Student: How does a nanobody grip a site where aromatic side chains sit among both acids and arginines? It has to cover greasy surface without leaving buried charges unpaired.

The target is a bacterial nucleotidyltransferase domain-containing protein: MNKKAAVNVASRKYNPREKISRRAINSVVQRIISHYDVEKIILFGSYAYGNPMEGSDVDILVVMNHNKTNNRKQMFEISRMLAPREFPMDIIVRTPNDIQTRIPQGDWFLKDIVEKGLILFDRTR

The starting nanobody is: QVQLQESGGGLVQAGGSLRLSCAASGNISSDNIMGWYRQAPGKERELVAGITYSGYTVYADSVKGRFTISRDNAKNTVYLQMNSLKPEDTAVYYCAVFDKDDVVNGEENGYWGQGTQVTVSS

Modelled complex:
Amino acid sequence: MNKKAAVNVASRKYNPREKISRRAINSVVQRIISHYDVEKIILFGSYAYGNPMEGSDVDILVVMNHNKTNNRKQMFEISRMLAPREFPMDIIVRTPNDIQTRIPQGDWFLKDIVEKGLILFDRTR
Amino acid sequence: QVQLQESGGGLVQAGGSLRLSCAASGNISSDNIMGWYRQAPGKERELVAGITYSGYTVYADSVKGRFTISRDNAKNTVYLQMNSLKPEDTAVYYCAVFDKDDVVNGEENGYWGQGTQVTVSS
């Protein structure tokens, strides 16, 4: 990670009237992958497919293995690493095993993210 | 806590329309996902449609093109517009609210309405 980039991240103020730029989203992606062993990051929701409304959250799925007791605890760690946040975002953590097992079991929300989301990072590429 | 109040069910002839509403009250985070599920006699409860706070929607294949889910975030209310109803749509329809992580942990985690009967006669 570039130390100068990390020092400057907190200086920008969020303006809810502006759409959050792809550059700002990619900056968050870079911070996540520099701190964690991430397999994939997928953008979904209105920033991926639609016209985000004023104040809309940026929705991302982080696919990674981890040793926390559950996915929510790993999500909280990522959220704490990103604090203070530059803009509102919703972060979902799932393991690669969750992707393989839960979609056949009927996890419609995860299925739509994986099938229709915009891949922002993929370790295999 | 979150309380859900459903309305709009009833008896309708095939080909008709109904609009279901579900108002959520209480402390609801912006991470919530609202959805409509249904259960016919002798069958398992199934997803009909879901919607996130940001407006992302999903639909069961059996209702695509006929049903439309929407929400009013200012009122914390979710709607299901059901058009071109068929006898196969007869069921108790349930409104549900989930934290998005709870969706992955199963439908049992979340707040559920009491259900509203929809009956479609031939």

Tutor: The structures and outcomes here are model predictions, so experiments might show something different. Numbering runs sequentially along each chain, without an antibody scheme, and every change is in the binder. At the start, CDR1, CDR2 and framework Leu47 gather around target Trp108 and Phe109, while CDR3 forms salt bridges with target Arg72, Asp90 and Arg94.

Student: What does glycine 50 to leucine do in CDR2?

Tutor: It is predicted to be damaging. Gly50 only grazes target Trp108, and with leucine no reliable binding pose emerges. There may be too little room for a large side chain.

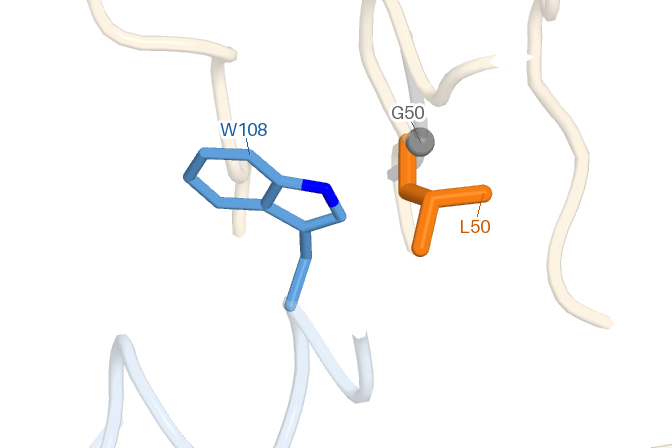
Glycine 50 to leucine beside target Trp108, with the old residue gray, the new one orange and target residues blue. These views use one predicted model apiece and draw its polar contacts as dashes; a bond that most other predictions lack is treated as absent in the text.

Student: What about threonine 52 to isoleucine, tyrosine 56 to tryptophan and aspartate 101 to glycine together?

Tutor: Predicted binding is weaker. Thr52 rests on target Phe109, Tyr56 on target Gly45, Tyr49 and Asp112, and Asp101 pairs with target Arg94. The mutant cannot be placed confidently, and no single change can be blamed.

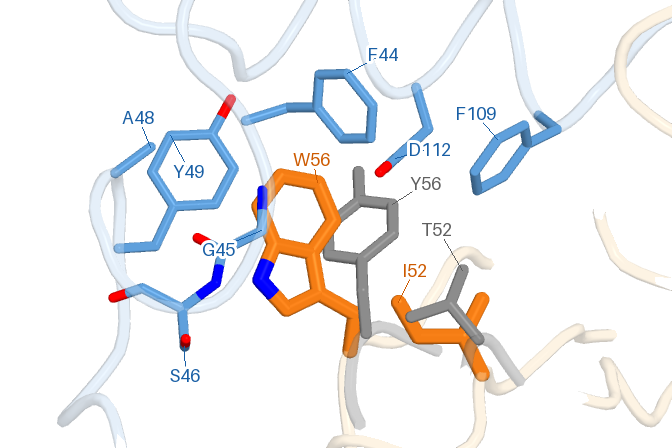
Tyrosine 56 to tryptophan and threonine 52 to isoleucine, near target Tyr49, Phe109 and Asp112.

Student: And aspartate 102 to serine, in CDR3?

Tutor: Predicted affinity increases, making this the baseline, the design that further changes build on. The aspartate has no lasting contact, whereas Ser102 makes a backbone hydrogen bond to target Arg102. Binder Val103 also gains contact with that arginine, and Val104 with target Trp108 and Phe109, so perhaps the loop settles closer.

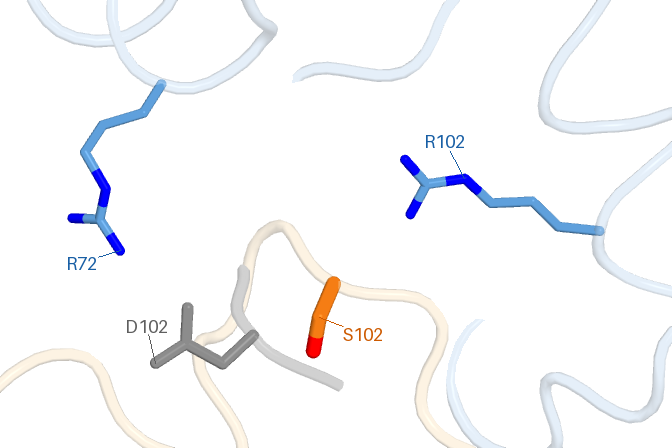
Aspartate 102 to serine, with target Arg72 and Arg102.

Student: How does valine 58 to alanine fare?

Tutor: It comes out behind in the prediction. This CDR2 valine spans target Trp108 and Asp112, but alanine reaches only Trp108. The binder shifts, gaining some contacts but losing hydrogen bonds to target Trp108 and Tyr49, which suggests valine's bulk helps seat it.

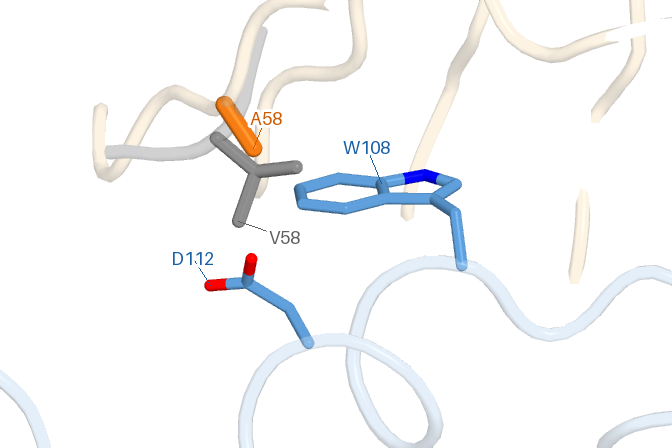
Valine 58 to alanine, with target Trp108 and Asp112.

Student: Suppose we combine aspartate 31 to leucine, lysine 100 to arginine and glycine 106 to alanine?

Tutor: Predicted binding is much stronger, and all three join the baseline. In CDR1, Leu31 lies against target Arg72, where aspartate has no steady partner. Arg100 keeps lysine's contacts, including the salt bridge to target Asp90, and adds a hydrogen bond to target Ile91's backbone and packing on Phe109. Its broad guanidinium group may offset the cost of nearing the positive Arg72. Ala106 makes no steady contact, but the credit cannot be divided.

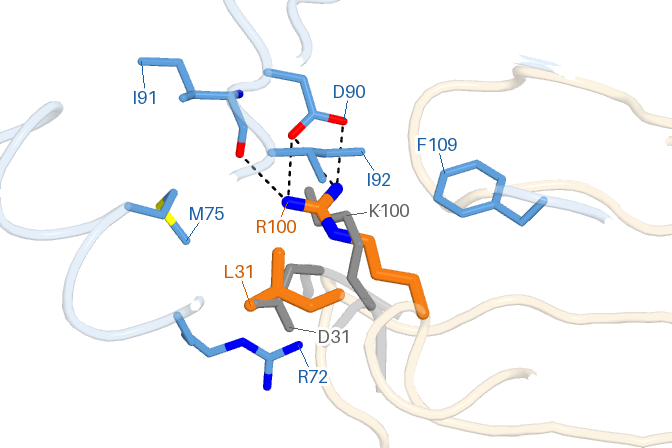
Lysine 100 to arginine and aspartate 31 to leucine, with target Arg72, Asp90, Ile91 and Phe109.

Student: What happens with tyrosine 56 to phenylalanine?

Tutor: Predicted affinity decreases sharply. The ring still meets target Phe44, Gly45, Tyr49 and Phe109, but the hydrogen bonds to target Tyr49 and Asp112 disappear. Only a hydroxyl is removed, so those bonds probably matter.

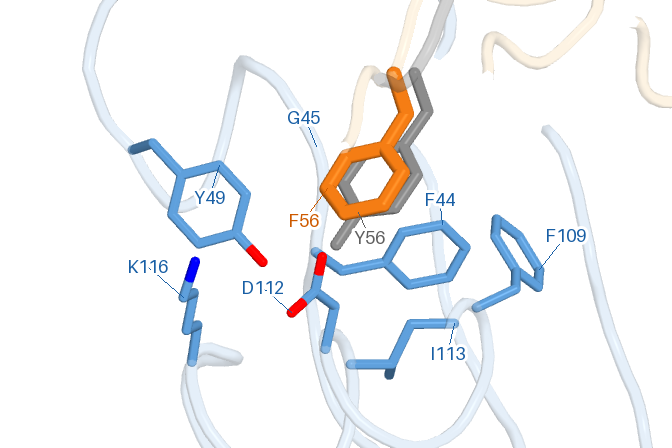
Tyrosine 56 to phenylalanine among target Phe44, Tyr49, Phe109 and Asp112.

Student: And isoleucine 33 to valine with valine 103 to glutamate?

Tutor: The pair is predicted to be very damaging. Val33 still touches target Trp108 and Phe109. Position 103 trades packing on target Asp107 and Trp108 for a salt bridge to Arg102 and a hydrogen bond to Asn71, but approaches the target's negative Asp98, and the pose shifts. Repulsion or lost packing could contribute, though neither change is isolated.

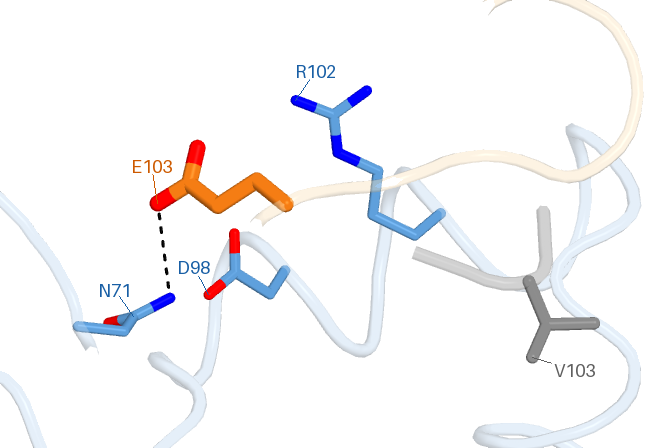
Valine 103 to glutamate near target Asn71, Asp98 and Arg102, with the old binder overlaid on the new pose.

Student: What of serine 54 to proline with aspartate 99 to glutamate?

Tutor: That mutant falls far behind in the prediction, with no dependable pose. Ser54 skims target Asp57, Asp59 and Asp90, while Asp99 pairs with target Arg72. Proline might distort CDR2, or the longer acid might fit poorly.

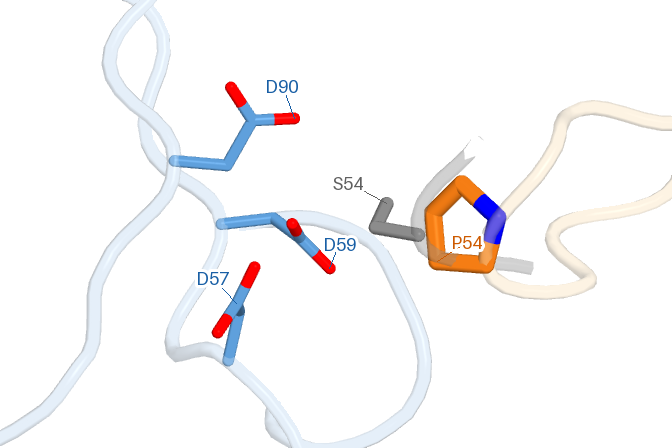
Serine 54 to proline, with target Asp57, Asp59 and Asp90.

Student: How about aspartate 101 to asparagine?

Tutor: Predicted binding is much weaker. Asp101 bridges target Arg72 and Arg94 and makes a backbone hydrogen bond to Arg102. Asparagine is similar in size but neutral, and makes only glancing contacts, pointing to a need for the charge.

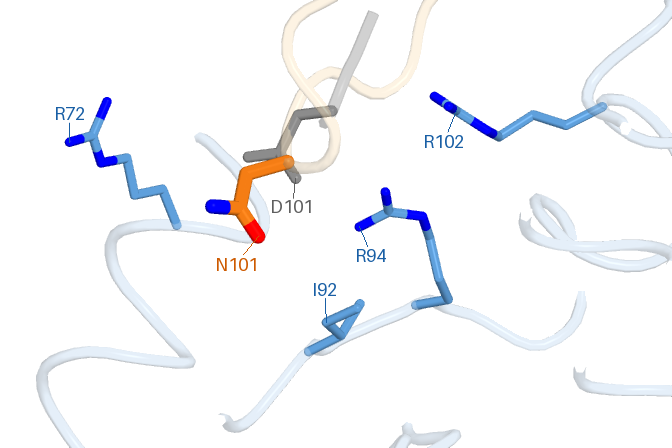
Aspartate 101 to asparagine, with target Arg72, Ile92, Arg94 and Arg102.

Student: And aspartate 101 to lysine?

Tutor: It is predicted to be severely damaging. No convincing pose remains, plausibly because a positive side chain now faces the arginines that the acid pairs with.

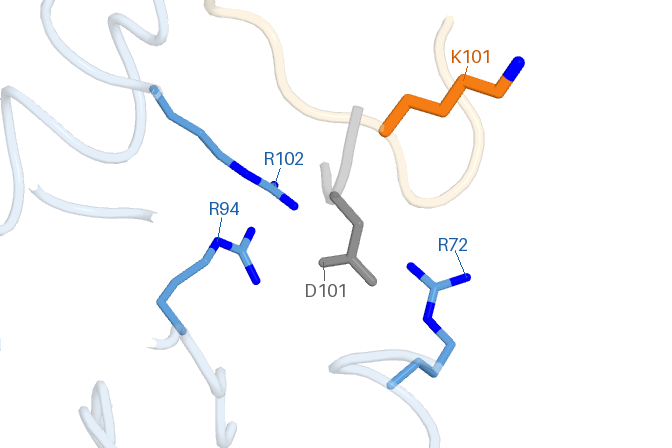
Aspartate 101 to lysine, overlaid on the baseline pose near target Arg72, Arg94 and Arg102.

Student: What does threonine 52 to tyrosine do?

Tutor: Predicted affinity decreases greatly. Either residue touches target Phe109, but the binder shifts and its Tyr56 loses target Phe44 and Phe109. The added ring seems to displace a neighbour.

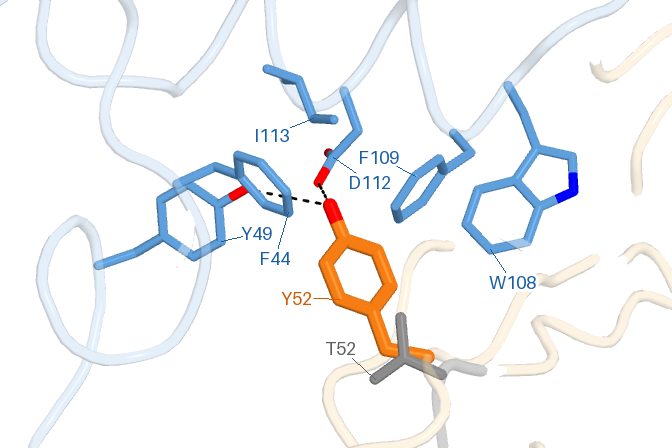
Threonine 52 to tyrosine near target Phe44, Trp108 and Phe109, with the old binder overlaid on the new pose.

Student: And tyrosine 56 to glutamine?

Tutor: This comes out far behind in the prediction. Glutamine keeps the hydrogen bonds to target Tyr49 and Asp112 but packs only against Tyr49. Taken with phenylalanine, it suggests that this pocket needs both ring and hydroxyl.

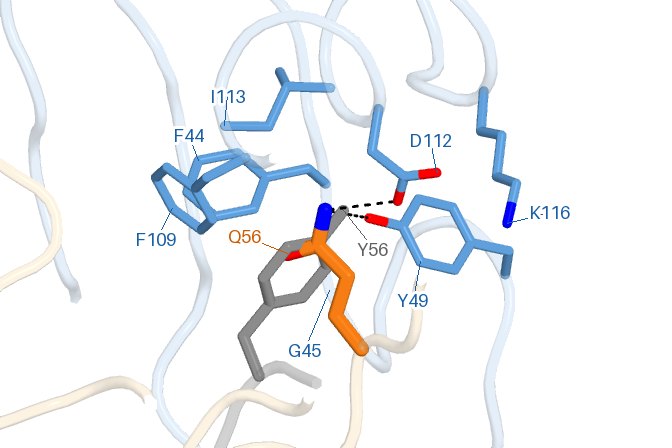
Tyrosine 56 to glutamine among target Phe44, Tyr49, Phe109 and Asp112.

Student: What about leucine 31 back to aspartate, plus valine 103 to glycine?

Tutor: Predicted binding is far weaker. Asp31 replaces packing with a salt bridge to target Arg72, while glycine gives up valine's hold on target Asp107 and Trp108. Either change could be responsible, so a new ion pair guarantees nothing.

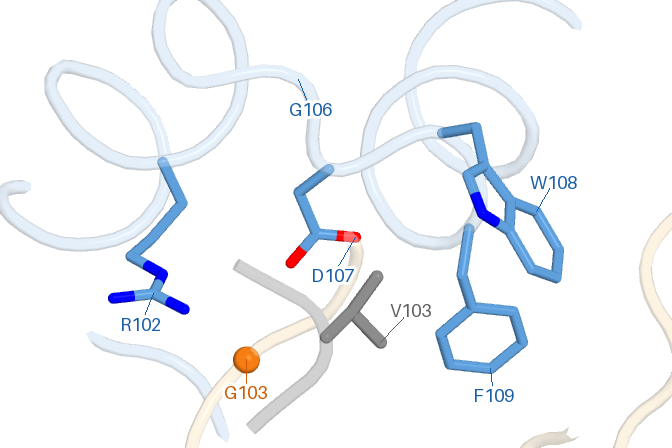
Valine 103 to glycine, with target Arg102, Asp107 and Trp108.

Student: Suppose we take tyrosine 56 to leucine, valine 58 to isoleucine and arginine 100 to alanine?

Tutor: Together they are predicted to be highly damaging. The binder adopts a different pose. Leu56 lacks tyrosine's hydrogen bonds, Ile58 loses target Asp112, and Ala100 cannot pair with target Asp90. Nonpolar contacts apparently fail to replace the polar ones.

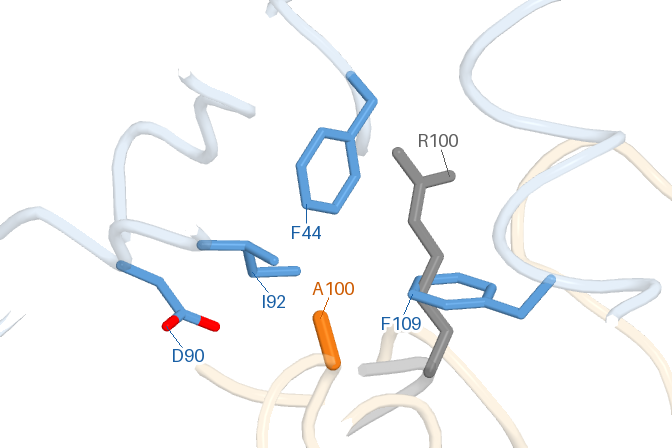
Arginine 100 to alanine near target Phe44, Asp90, Ile92 and Phe109, with the old binder overlaid on the new pose.

Student: And leucine 31 to valine, glycine 50 to leucine and aspartate 101 to serine?

Tutor: Predicted affinity decreases steeply, and no trustworthy pose appears. Serine removes the charge facing target Arg72 and Arg94, and Leu50 is unfavorable alone in the starting design. The effect of shortening Leu31 beside target Arg72 is unclear.

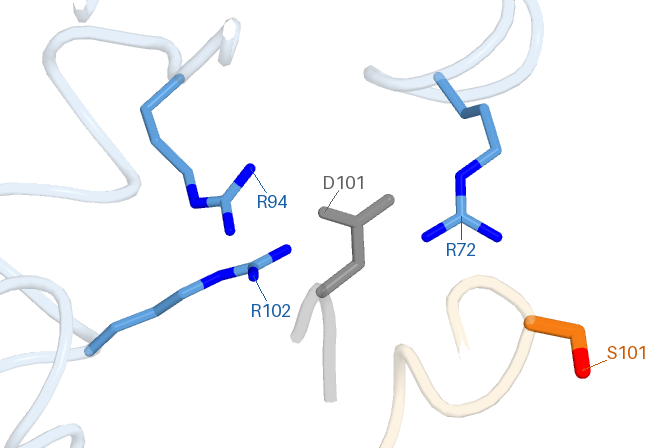
Aspartate 101 to serine, overlaid on the baseline pose near target Arg72, Arg94 and Arg102.

Student: How does glycine 50 to tyrosine fare?

Tutor: It lands far behind in the prediction. The ring reaches target Trp108 and Phe109, but binder Val58 loses Trp108 and binder Tyr56 loses target Ile113. As with leucine, crowding is a plausible cause.

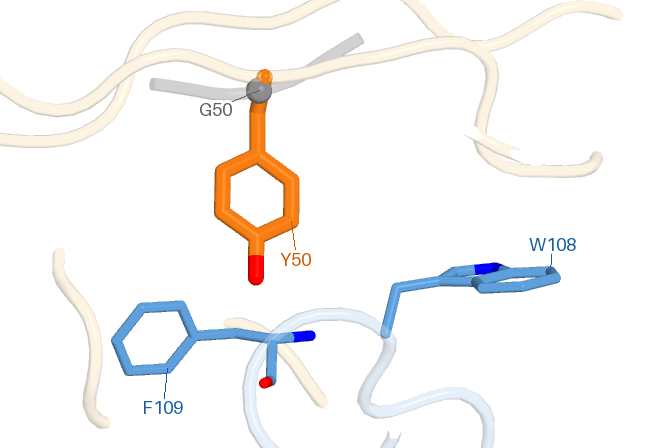
Glycine 50 to tyrosine, with target Trp108 and Phe109.

Student: What about valine 103 to alanine?

Tutor: Predicted binding is much weaker. Alanine loses the packing against target Asp107 and Trp108 and merely brushes Arg102, and the pose shifts. Valine's branched side chain may brace CDR3.

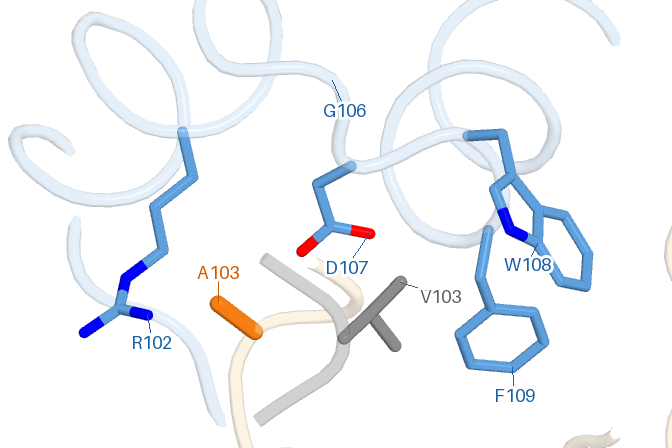
Valine 103 to alanine, with target Arg102, Asp107 and Trp108.

Student: And serine 54 to threonine with serine 102 back to aspartate?

Tutor: The pair is predicted to be advantageous and becomes the baseline. Where Ser54 hardly reaches the target's acids, Thr54 sits against Asp57 and Asp90 and hydrogen bonds to Asp90. Binder position 102 has no steady contact either way here, and Arg100 loses target Phe109. The contacts point to threonine, but no mutant isolates it.

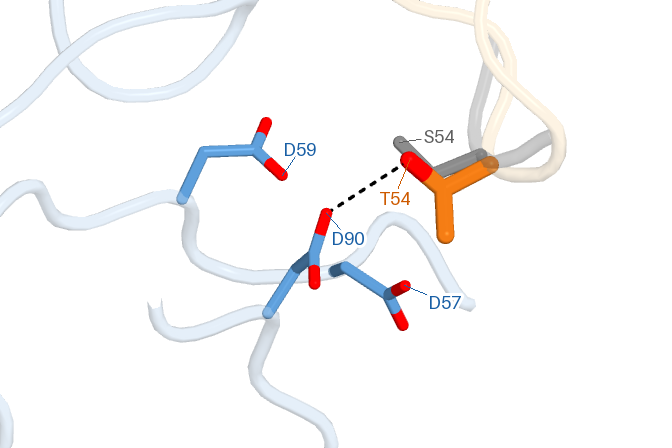
Serine 54 to threonine, with target Asp57, Asp59 and Asp90.

Student: Which design is best overall?

Tutor: That one, far ahead of the start in the prediction. It carries Leu31, Thr54, Arg100 and Ala106, with Asp102 restored.

Its sequence is: QVQLQESGGGLVQAGGSLRLSCAASGNISSLNIMGWYRQAPGKERELVAGITYTGYTVYADSVKGRFTISRDNAKNTVYLQMNSLKPEDTAVYYCAVFDRDDVVNAEENGYWGQGTQVTVSS

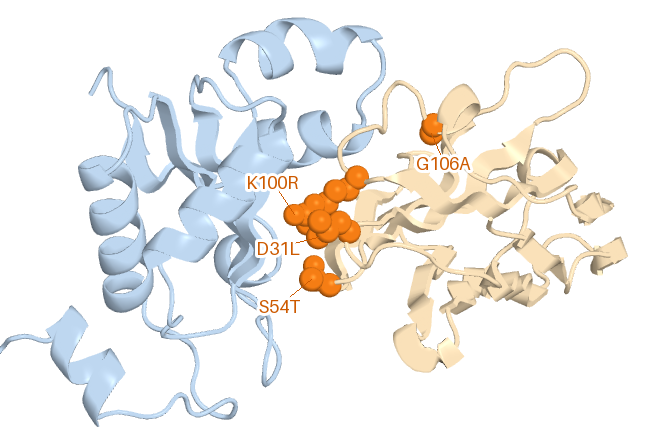
The final complex, with the target pale blue, the binder pale orange and side chains that differ from the start as orange spheres.

Student: So what does this target want from a binder?

Tutor: The predictions favor tyrosine at 56 for both packing and hydrogen bonding, and matched charges in CDR3: Asp99 and Asp101 facing the target's arginines, and Arg100 facing its Asp90. Around target Trp108 and Phe109, they favor valines at 58 and 103, a compact Thr52 and glycine at 50. Leu31 and Thr54 add contacts, though, like Arg100, they come out ahead only alongside other changes. The predictions argue against adding bulk at 50 or 52, trimming either valine, removing the ring or hydroxyl at 56, and neutralizing or reversing the charge at 101.